# Antibody mutations against a Cro/CI family transcriptional regulator

Target, a Cro/CI family transcriptional regulator from Bacillaceae: MDKKTVLLLNVEEHLKRMGWTQKELAKRLGKSKDYVSTLKRAKHINLEVAGKLMDVFDLNSLDELFLVAKVDDKNKEK

Starting antibody Fv, with heavy chain (HC) and light chain (LC) each numbered sequentially: VH: QVQLQESGPGLVKPSQTLSLTCTVSGYSITSGGNWNWIRQHPGKGLEWIGYISVMGFTEYNPSLKSRVTISRDTSKNQFSLKLSSVTAADTAVYYCARLRRGDAYWGQGTLVTVSS VL: DVVMTQSPLSLPVTLGQPASISCRSSQSVVDSRGREYLEWFQQRPGQSPRLLIYGASNRYSGVPDRFSGSGSGTDFTLKISRVEAEDVGVYYCYQFYFLPRTFGQGTKLEIK

A model of the two together, with the target as the first chain:
């Protein structure tokens, strides 16, 4: 089976470990709640935003923001 | 080399405010990371007090939150601790530190004694 | 608050012998991807703490290979394969998965 690698931005898990709502993350980033809601669904992220998230979440490696998944192309039927 | 150095009075009277400053060299406190205060009571272990983030937001230990303020002066590359209404139980060595996953820089520590 | 419990609290060891320190957290400090938010610090007498082990098992730069860490979830171990005189001090486990950040009580290692 052919599988493709997908990167998912895993803001939710870091929110849970910090005990923060999306509103609380927005405040810590100096952004709106809507901005954070959009981040959760983002298909792309620039490196400046990734750097801010690493700092806010106390991370030191970029891969700590992402979940790596393998998805089966035959399962595209949803 | 990133270096952190604590400064402030070593003796504080009960009910007063303990005030310490951490001077950072070799790295800008606005460039990244969280800037922590941690204390160690005589003959005991380490207690996290709180931090100020690169974005200027603070997080505090709930056990101290009502009495603690952490602030920064970016023009002097310093961050500071104020702990109000101190008692003898606040006697400790106070450390500033930059901590993030897989990285740590500590100041040398400064003893603050709370005594009448 | 996540409570970090170390055992033993006092650890006398003969030079050249192994030492082992246990740390247990009251909640898992590992994320869904298996990343451990667990570190070990060493504090030599009269000195500031220094980082020894991060991510439960990774030696920090400049740390001798006689130090090793293991464990996941709630149960972590620091080992010294052959204790040297310079290893005297207090060892702390530290979690930063949750706020507030918390330390174990410390384990005092002494040469007997």
């Amino acid at each position: 089976m052919d599988k493709k690698t997908v990167l998912l931005l895993n803001v939710e898990e870091h929110l849970k470990r910090m005990g923060w709502t999306q509103k609380e993350l927005a405040k810590r980033l100096g952004k709106s709640k809507d901005y954070v809601s959009t981040l959760k669904r983002a298909k792309h992220i620039n490196l400046e935003v990734a750097g801010k998230l690493m700092d806010v979440f106390d991370l030191n490696s970029l891969d700590e923001l992402f979940l790596v998944a393998k998805v089966d192309d035959k399962n595209k039927e949803k | 080399q990133v270096q952190l150095q604590e400064s402030g009075p070593g003796l504080v009277k009960p009910s007063q405010t303990l005030s310490l400053t951490c001077t950072v060299s070799g790295y800008s406190i606005t460039s990244g990371g969280n800037w922590n205060w941690i204390r160690q009571h005589p003959g005991k272990g380490l207690e996290w007090i709180g931090y100020i983030s690169v974005m200027g937001f603070t997080e505090y230990n709930p056990s101290l939150k009502s009495r603690v303020t952490i602030s920064r002066d970016t023009s002097k590359n310093q961050f500071s601790l104020k702990l109000s209404s101190v008692t003898a139980a606040d006697t400790a060595v106070y450390y500033c530190a930059r901590l993030r996953r897989g990285d740590a820089y500590w100041g040398q520590g400064t003893l603050v004694t709370v005594s009448s | 608050d996540v409570v970090m419990t170390q055992s033993p609290l006092s650890l006398p060891v003969t030079l050249g012998q192994p030492a082992s320190i246990s740390c247990r957290s009251s909640q898992s400090v590992v994320d869904s991807r298996g990343r451990e938010y667990l570190e070990w610090f060493q504090q030599r007498p009269g000195q500031s703490p220094r980082l020894l082990i991060y991510g439960a098992s990774n030696r920090y730069s400049g740390v001798p290979d006689r130090f090793s860490g293991s464990g996941s979830g709630t149960d972590f171990t620091l080992k010294i394969s052959r204790v040297e005189a310079e290893d005297v001090g207090v060892y702390y486990c530290y979690q930063f998965y949750f706020l507030p950040r918390t330390f174990g009580q410390g384990t005092k290692l002494e040469i007997k």

Nothing here was measured; every structure and every effect on binding is a prediction.

Variant 1. HC R101->L replaced an arginine that formed a salt bridge with target E64 and a backbone hydrogen bond with target N60. Once it was made, the predicted interaction was undermined, and the starting design remained the reference. Leucine kept the backbone bond but could not pair with the glutamate, so a nonpolar group probably suited this acidic patch poorly.

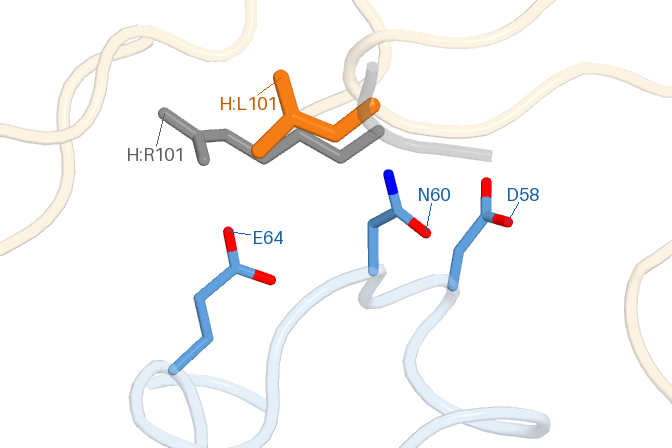
HC R101->L near target D58, N60 and E64, with the old side chain gray, the new one orange and target residues blue. The close-ups each come from a single predicted structure, whose polar contacts are dashed; the text follows the consensus of the predictions, so the two can differ.

Variant 2. HC D103->E and LC R33->N came together. The aspartate had grazed target N60, while the arginine lay against target L67 and hydrogen-bonded to the target F66 backbone. As long as both were included, the binder was expected to outbind the reference, and both were carried forward. HC E103 made no lasting contact, whereas LC N33 kept the old contacts and also bonded to the target V68 backbone. A short amide plausibly suited that exposed backbone, though neither mutation was tested alone. HC R101 lost its salt bridge here too, so that bridge was evidently dispensable in this setting.

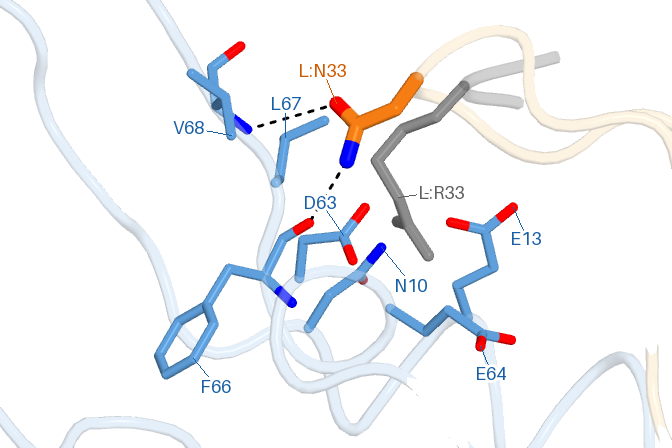
LC R33->N beside target F66, L67 and V68.

Variant 3. HC E59->D shortened a side chain that rested on target W20 and paired with target R28. The binder bearing it was predicted to stick better than the reference and took its place. Aspartate kept the salt bridge and gave up the tryptophan contact. The less flexible acid may have paid less entropy to hold the same charge pair.

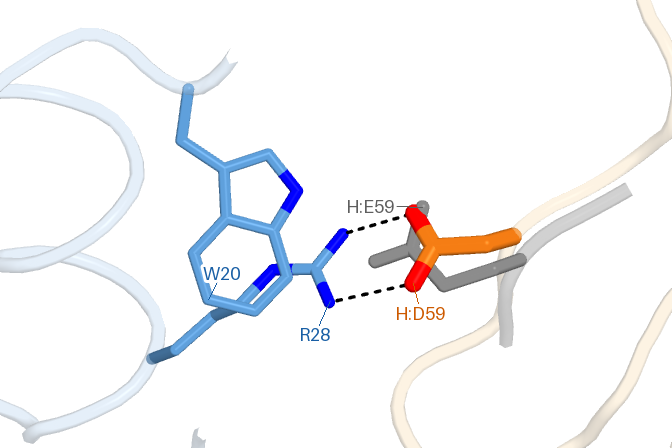
HC E59->D with target W20 and R28.

Variant 4. LC R35->E was combined with LC L99->I. The arginine had paired with target D63 and leaned on target E64; the leucine touched target M18 and shared a backbone hydrogen bond with target R17. In silico, the pair lowered affinity sharply and was dropped. LC E35 put negative charge beside target D63, and LC I99 still touched the methionine but lost the backbone bond. Charge repulsion and branching next to the backbone could each have contributed.

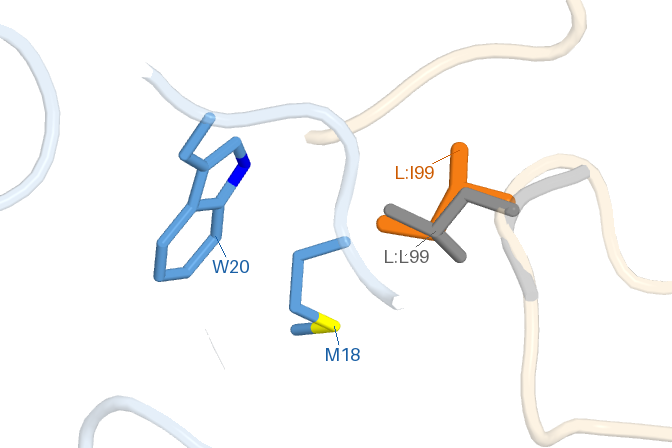
LC L99->I near target M18 and W20.

Variant 5. HC N34->S trimmed a residue that hydrogen-bonded to target D58 and packed against it. With serine, the modelled binder held the target about as before, and the reference stood. The hydroxyl preserved the hydrogen bond, suggesting that a small neutral donor was enough.

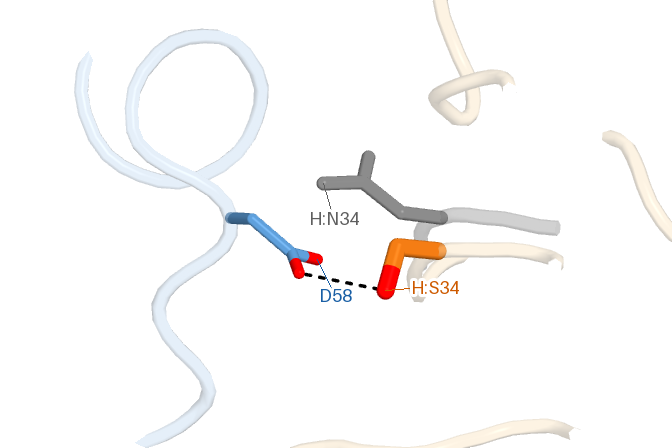
HC N34->S facing target D58.

Variant 6. HC R100->T accompanied LC Y37->L. The arginine had paired with target D58, bonded to the target L59 backbone and lain against target N60; the tyrosine hydrogen-bonded to target E64. Relative to the reference, predicted binding deteriorated, and neither mutation was kept. Both shorter side chains lost steady contact with the target, which probably explained the decline without showing which mattered more.

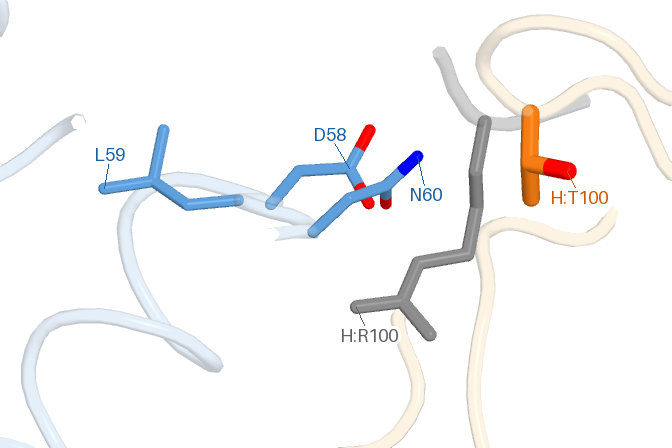
HC R100->T near target D58, L59 and N60.

Variant 7. LC F98->D replaced a ring that lay against target R17. Once it was made, the computed interaction weakened, so phenylalanine stayed. Despite its opposite charge, aspartate only brushed the arginine, and the antibody shifted on the target. This position seemed to need nonpolar surface more than a charge partner.

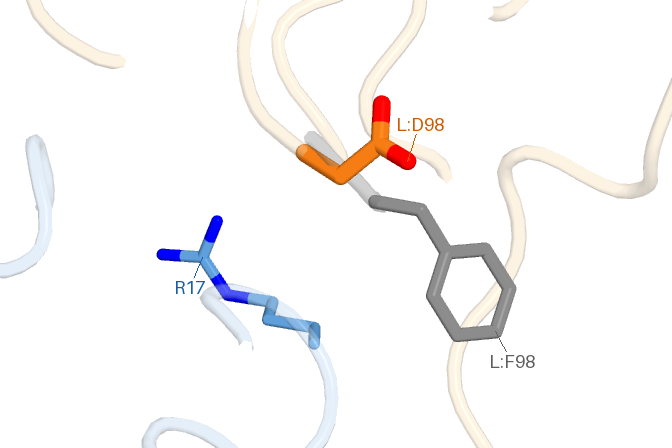
LC F98->D beside target R17.

Variant 8. HC R100->V and LC R35->K changed the arginines that paired with target D58 and D63, respectively. With both included, the binder was expected to track the reference closely, and the reference was retained. Lysine preserved the bridge to target D63. Valine lost the polar contacts but still packed against target N60, while HC N34 rearranged its bonding to target D58. The HC R100 salt bridge thus appeared replaceable, at least when some packing remained.

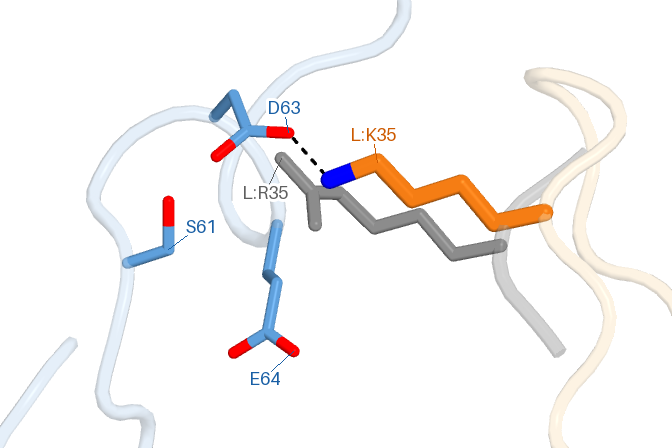
LC R35->K among target S61, D63 and E64.

Variant 9. HC R100->P was paired with LC L99->H, altering the contacts with target D58 through N60 and with target R17 and M18, respectively. The binder bearing them was predicted to stick far worse than the reference and was discarded. Proline hardly reached target N60. Histidine kept the leucine's contacts and added a hydrogen bond to target D58, but HC V54 and HC F57 lost packing. Proline may have distorted its loop, or histidine may have fitted poorly.

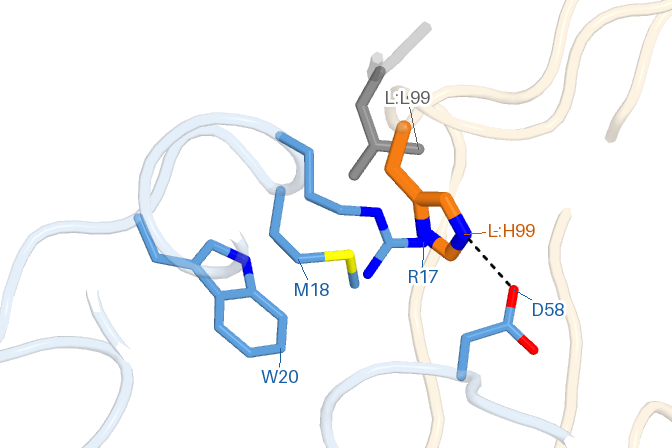
LC L99->H with target R17, M18, W20 and D58.

Variant 10. HC V54->Y and HC T58->Y enlarged a valine that touched target D55 and a threonine that skimmed target R28. In silico, affinity fell, and the reference stood. The rings gained no new partners, while salt bridging by HC R100 moved from target D58 to D55. The extra bulk may have disturbed neighbouring contacts.

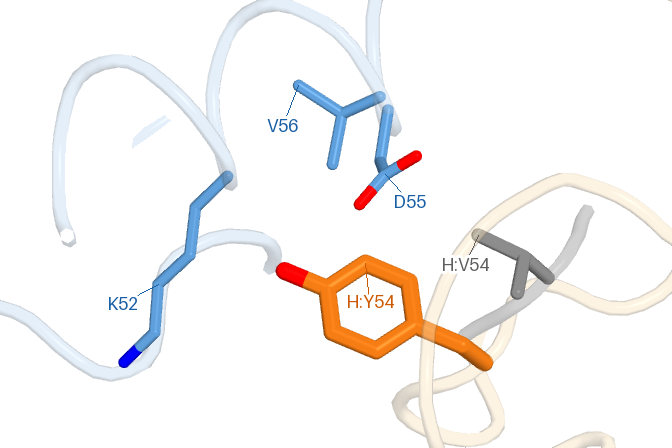
HC V54->Y near target K52, D55 and V56.

Variant 11. HC N34->Y and LC Y37->F changed the residues that hydrogen-bonded to target D58 and E64, respectively. With these, the modelled binder held the target less avidly, and both were left behind. HC Y34 still packed on target D58 but bonded to the target V56 backbone instead. LC F37, lacking a hydroxyl, merely grazed target R17. Losing either bond to an acidic side chain could have been costly.

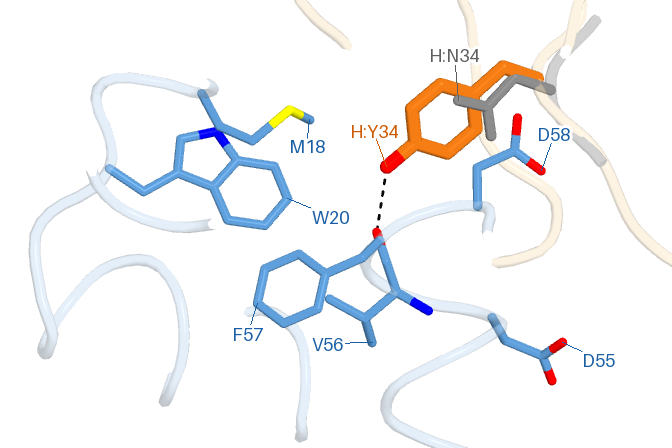
HC N34->Y near target D55, V56 and D58.

Variant 12. HC F57->E came with LC L99->F. The original phenylalanine had covered target K27 and R28, and the leucine contacted target R17 and M18. Relative to the reference, predicted binding deteriorated greatly, and the pair was dropped. HC E57 gained a salt bridge with target K27 but approached the like-charged target E24, and LC F99 kept the leucine's contacts. Repulsion, loss of the HC ring or crowding by the new LC ring might have been responsible.

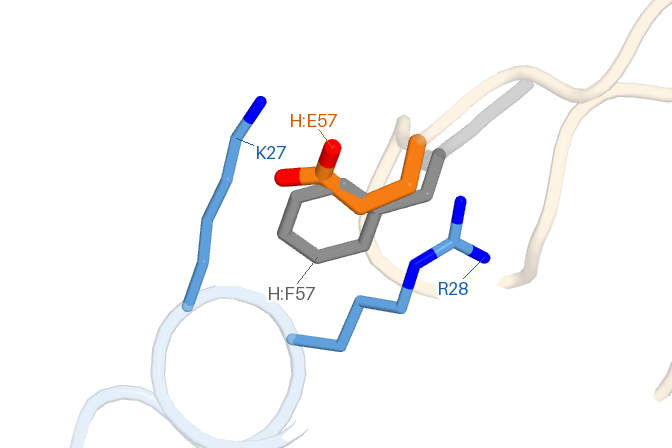
HC F57->E beside target K27 and R28.

Variant 13. LC F98->L exchanged the ring against target R17 for an aliphatic side chain. Once it was made, the predicted interaction was largely preserved, and the reference was unchanged. Leucine packed against the same arginine. Given the aspartate result, nonpolar bulk seemed to count here more than aromaticity.

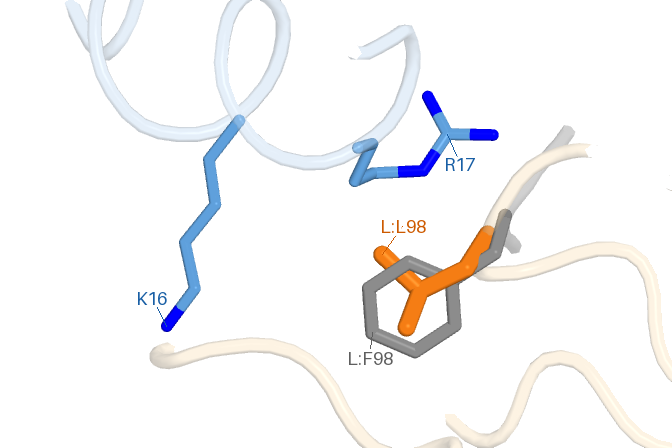
LC F98->L near target K16 and R17.

Variant 14. LC D31->S was combined with LC Y97->F. The aspartate had barely reached target E13; the tyrosine hydrogen-bonded to that glutamate, packed against target E13 and R17, and bonded to the latter through its backbone. With both included, the binder was expected to outbind the reference, and it became the new one. LC S31 hydrogen-bonded to target E64, LC R35 gained a bond to target S61, and LC F97 lost only the hydroxyl's bond. Replacing an acid with a neutral donor plausibly helped among the target's glutamates.

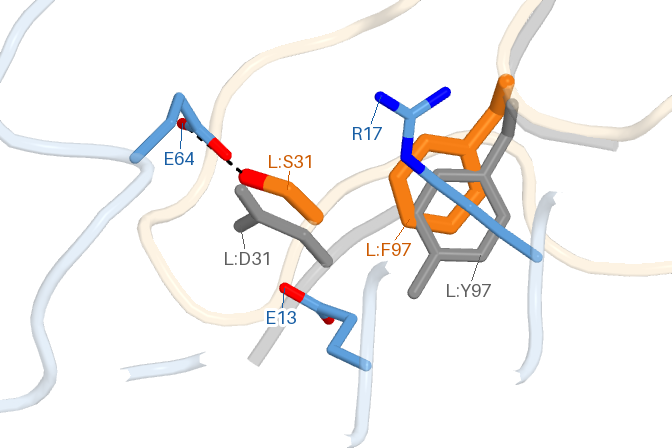
LC Y97->F and LC D31->S with target E13, R17 and E64.

Variant 15. HC N34->D and LC F97->H changed the donor to target D58 and the ring against target E13 and R17. The binder bearing them was predicted to stick worse than the reference and was set aside. HC D34 faced target D58 with a like charge, and the smaller, more polar histidine scarcely touched its partners. Repulsion and lost packing were both credible causes.

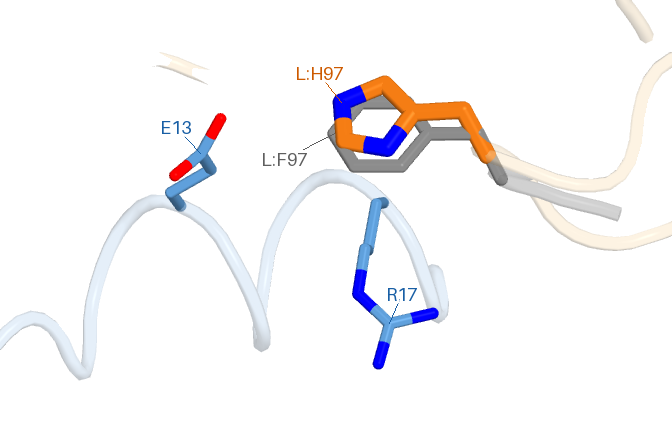
LC F97->H near target E13 and R17.

Variant 16. LC F97->Y returned the hydroxyl to the ring lying against target E13 and R17. In silico, affinity was essentially unaltered, so phenylalanine stayed. Tyrosine regained its hydrogen bond to target E13 without evident benefit. This reversal pointed to LC D31->S as the likely source of the gain in variant 14.

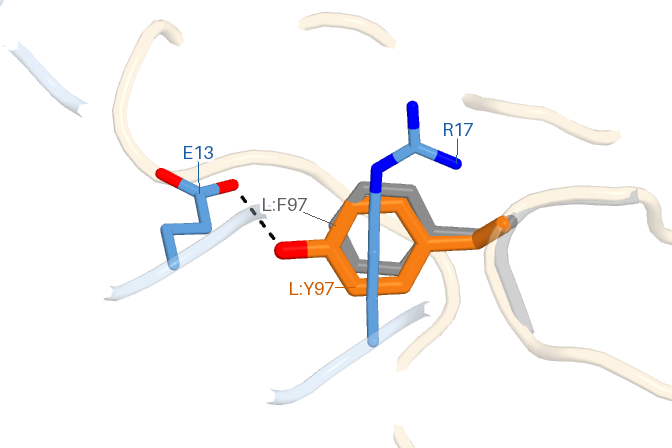
LC F97->Y with target E13 and R17.

The best design was variant 14, which carried HC E59->D, HC D103->E, LC D31->S, LC R33->N and LC Y97->F. Its interface was modelled with confidence, and its predicted binding was far better than that of the starting design.

Final sequence: VH: QVQLQESGPGLVKPSQTLSLTCTVSGYSITSGGNWNWIRQHPGKGLEWIGYISVMGFTDYNPSLKSRVTISRDTSKNQFSLKLSSVTAADTAVYYCARLRRGEAYWGQGTLVTVSS VL: DVVMTQSPLSLPVTLGQPASISCRSSQSVVSSNGREYLEWFQQRPGQSPRLLIYGASNRYSGVPDRFSGSGSGTDFTLKISRVEAEDVGVYYCYQFFFLPRTFGQGTKLEIK

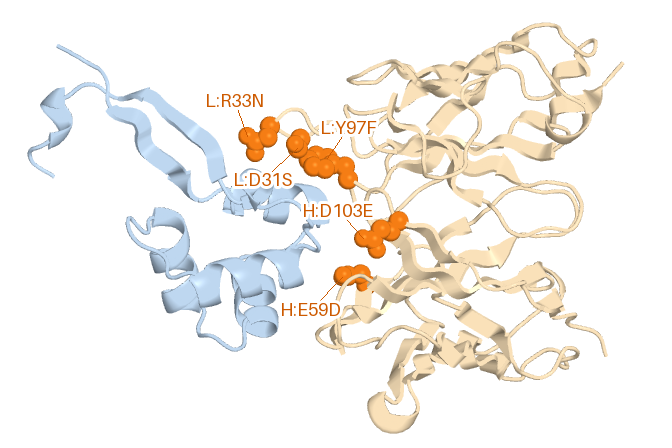
The final complex, with the target pale blue, the binder pale orange and side chains that differ from the start as orange spheres.

Along the target's acidic stretch, the predictions favored neutral donors and positive charges: asparagine or serine at HC 34 for target D58, serine at LC 31 for target E64, arginine or lysine at LC 35 for target D63, and arginine at HC 101. Asparagine at LC 33 suited the nearby target backbone. Arginine at HC 100 contacted target D58 through N60, although valine was tolerated in one combination.

Around target R17, they favored nonpolar packing, with phenylalanine or tyrosine at LC 97 and phenylalanine or leucine at LC 98. Leucine at LC 99, against target M18, looked safest, since every replacement belonged to a pair predicted to bind far worse. At target K27 and R28, the preferred arrangement was phenylalanine at HC 57 with a short acid at HC 59.

The predictions argued against an acid at LC 98. On the weaker evidence of paired mutations, they also discouraged acids at HC 34, HC 57 and LC 35, proline at HC 100, tyrosines at HC 34, 54 and 58, histidine at LC 97, and loss of the tyrosine at LC 37.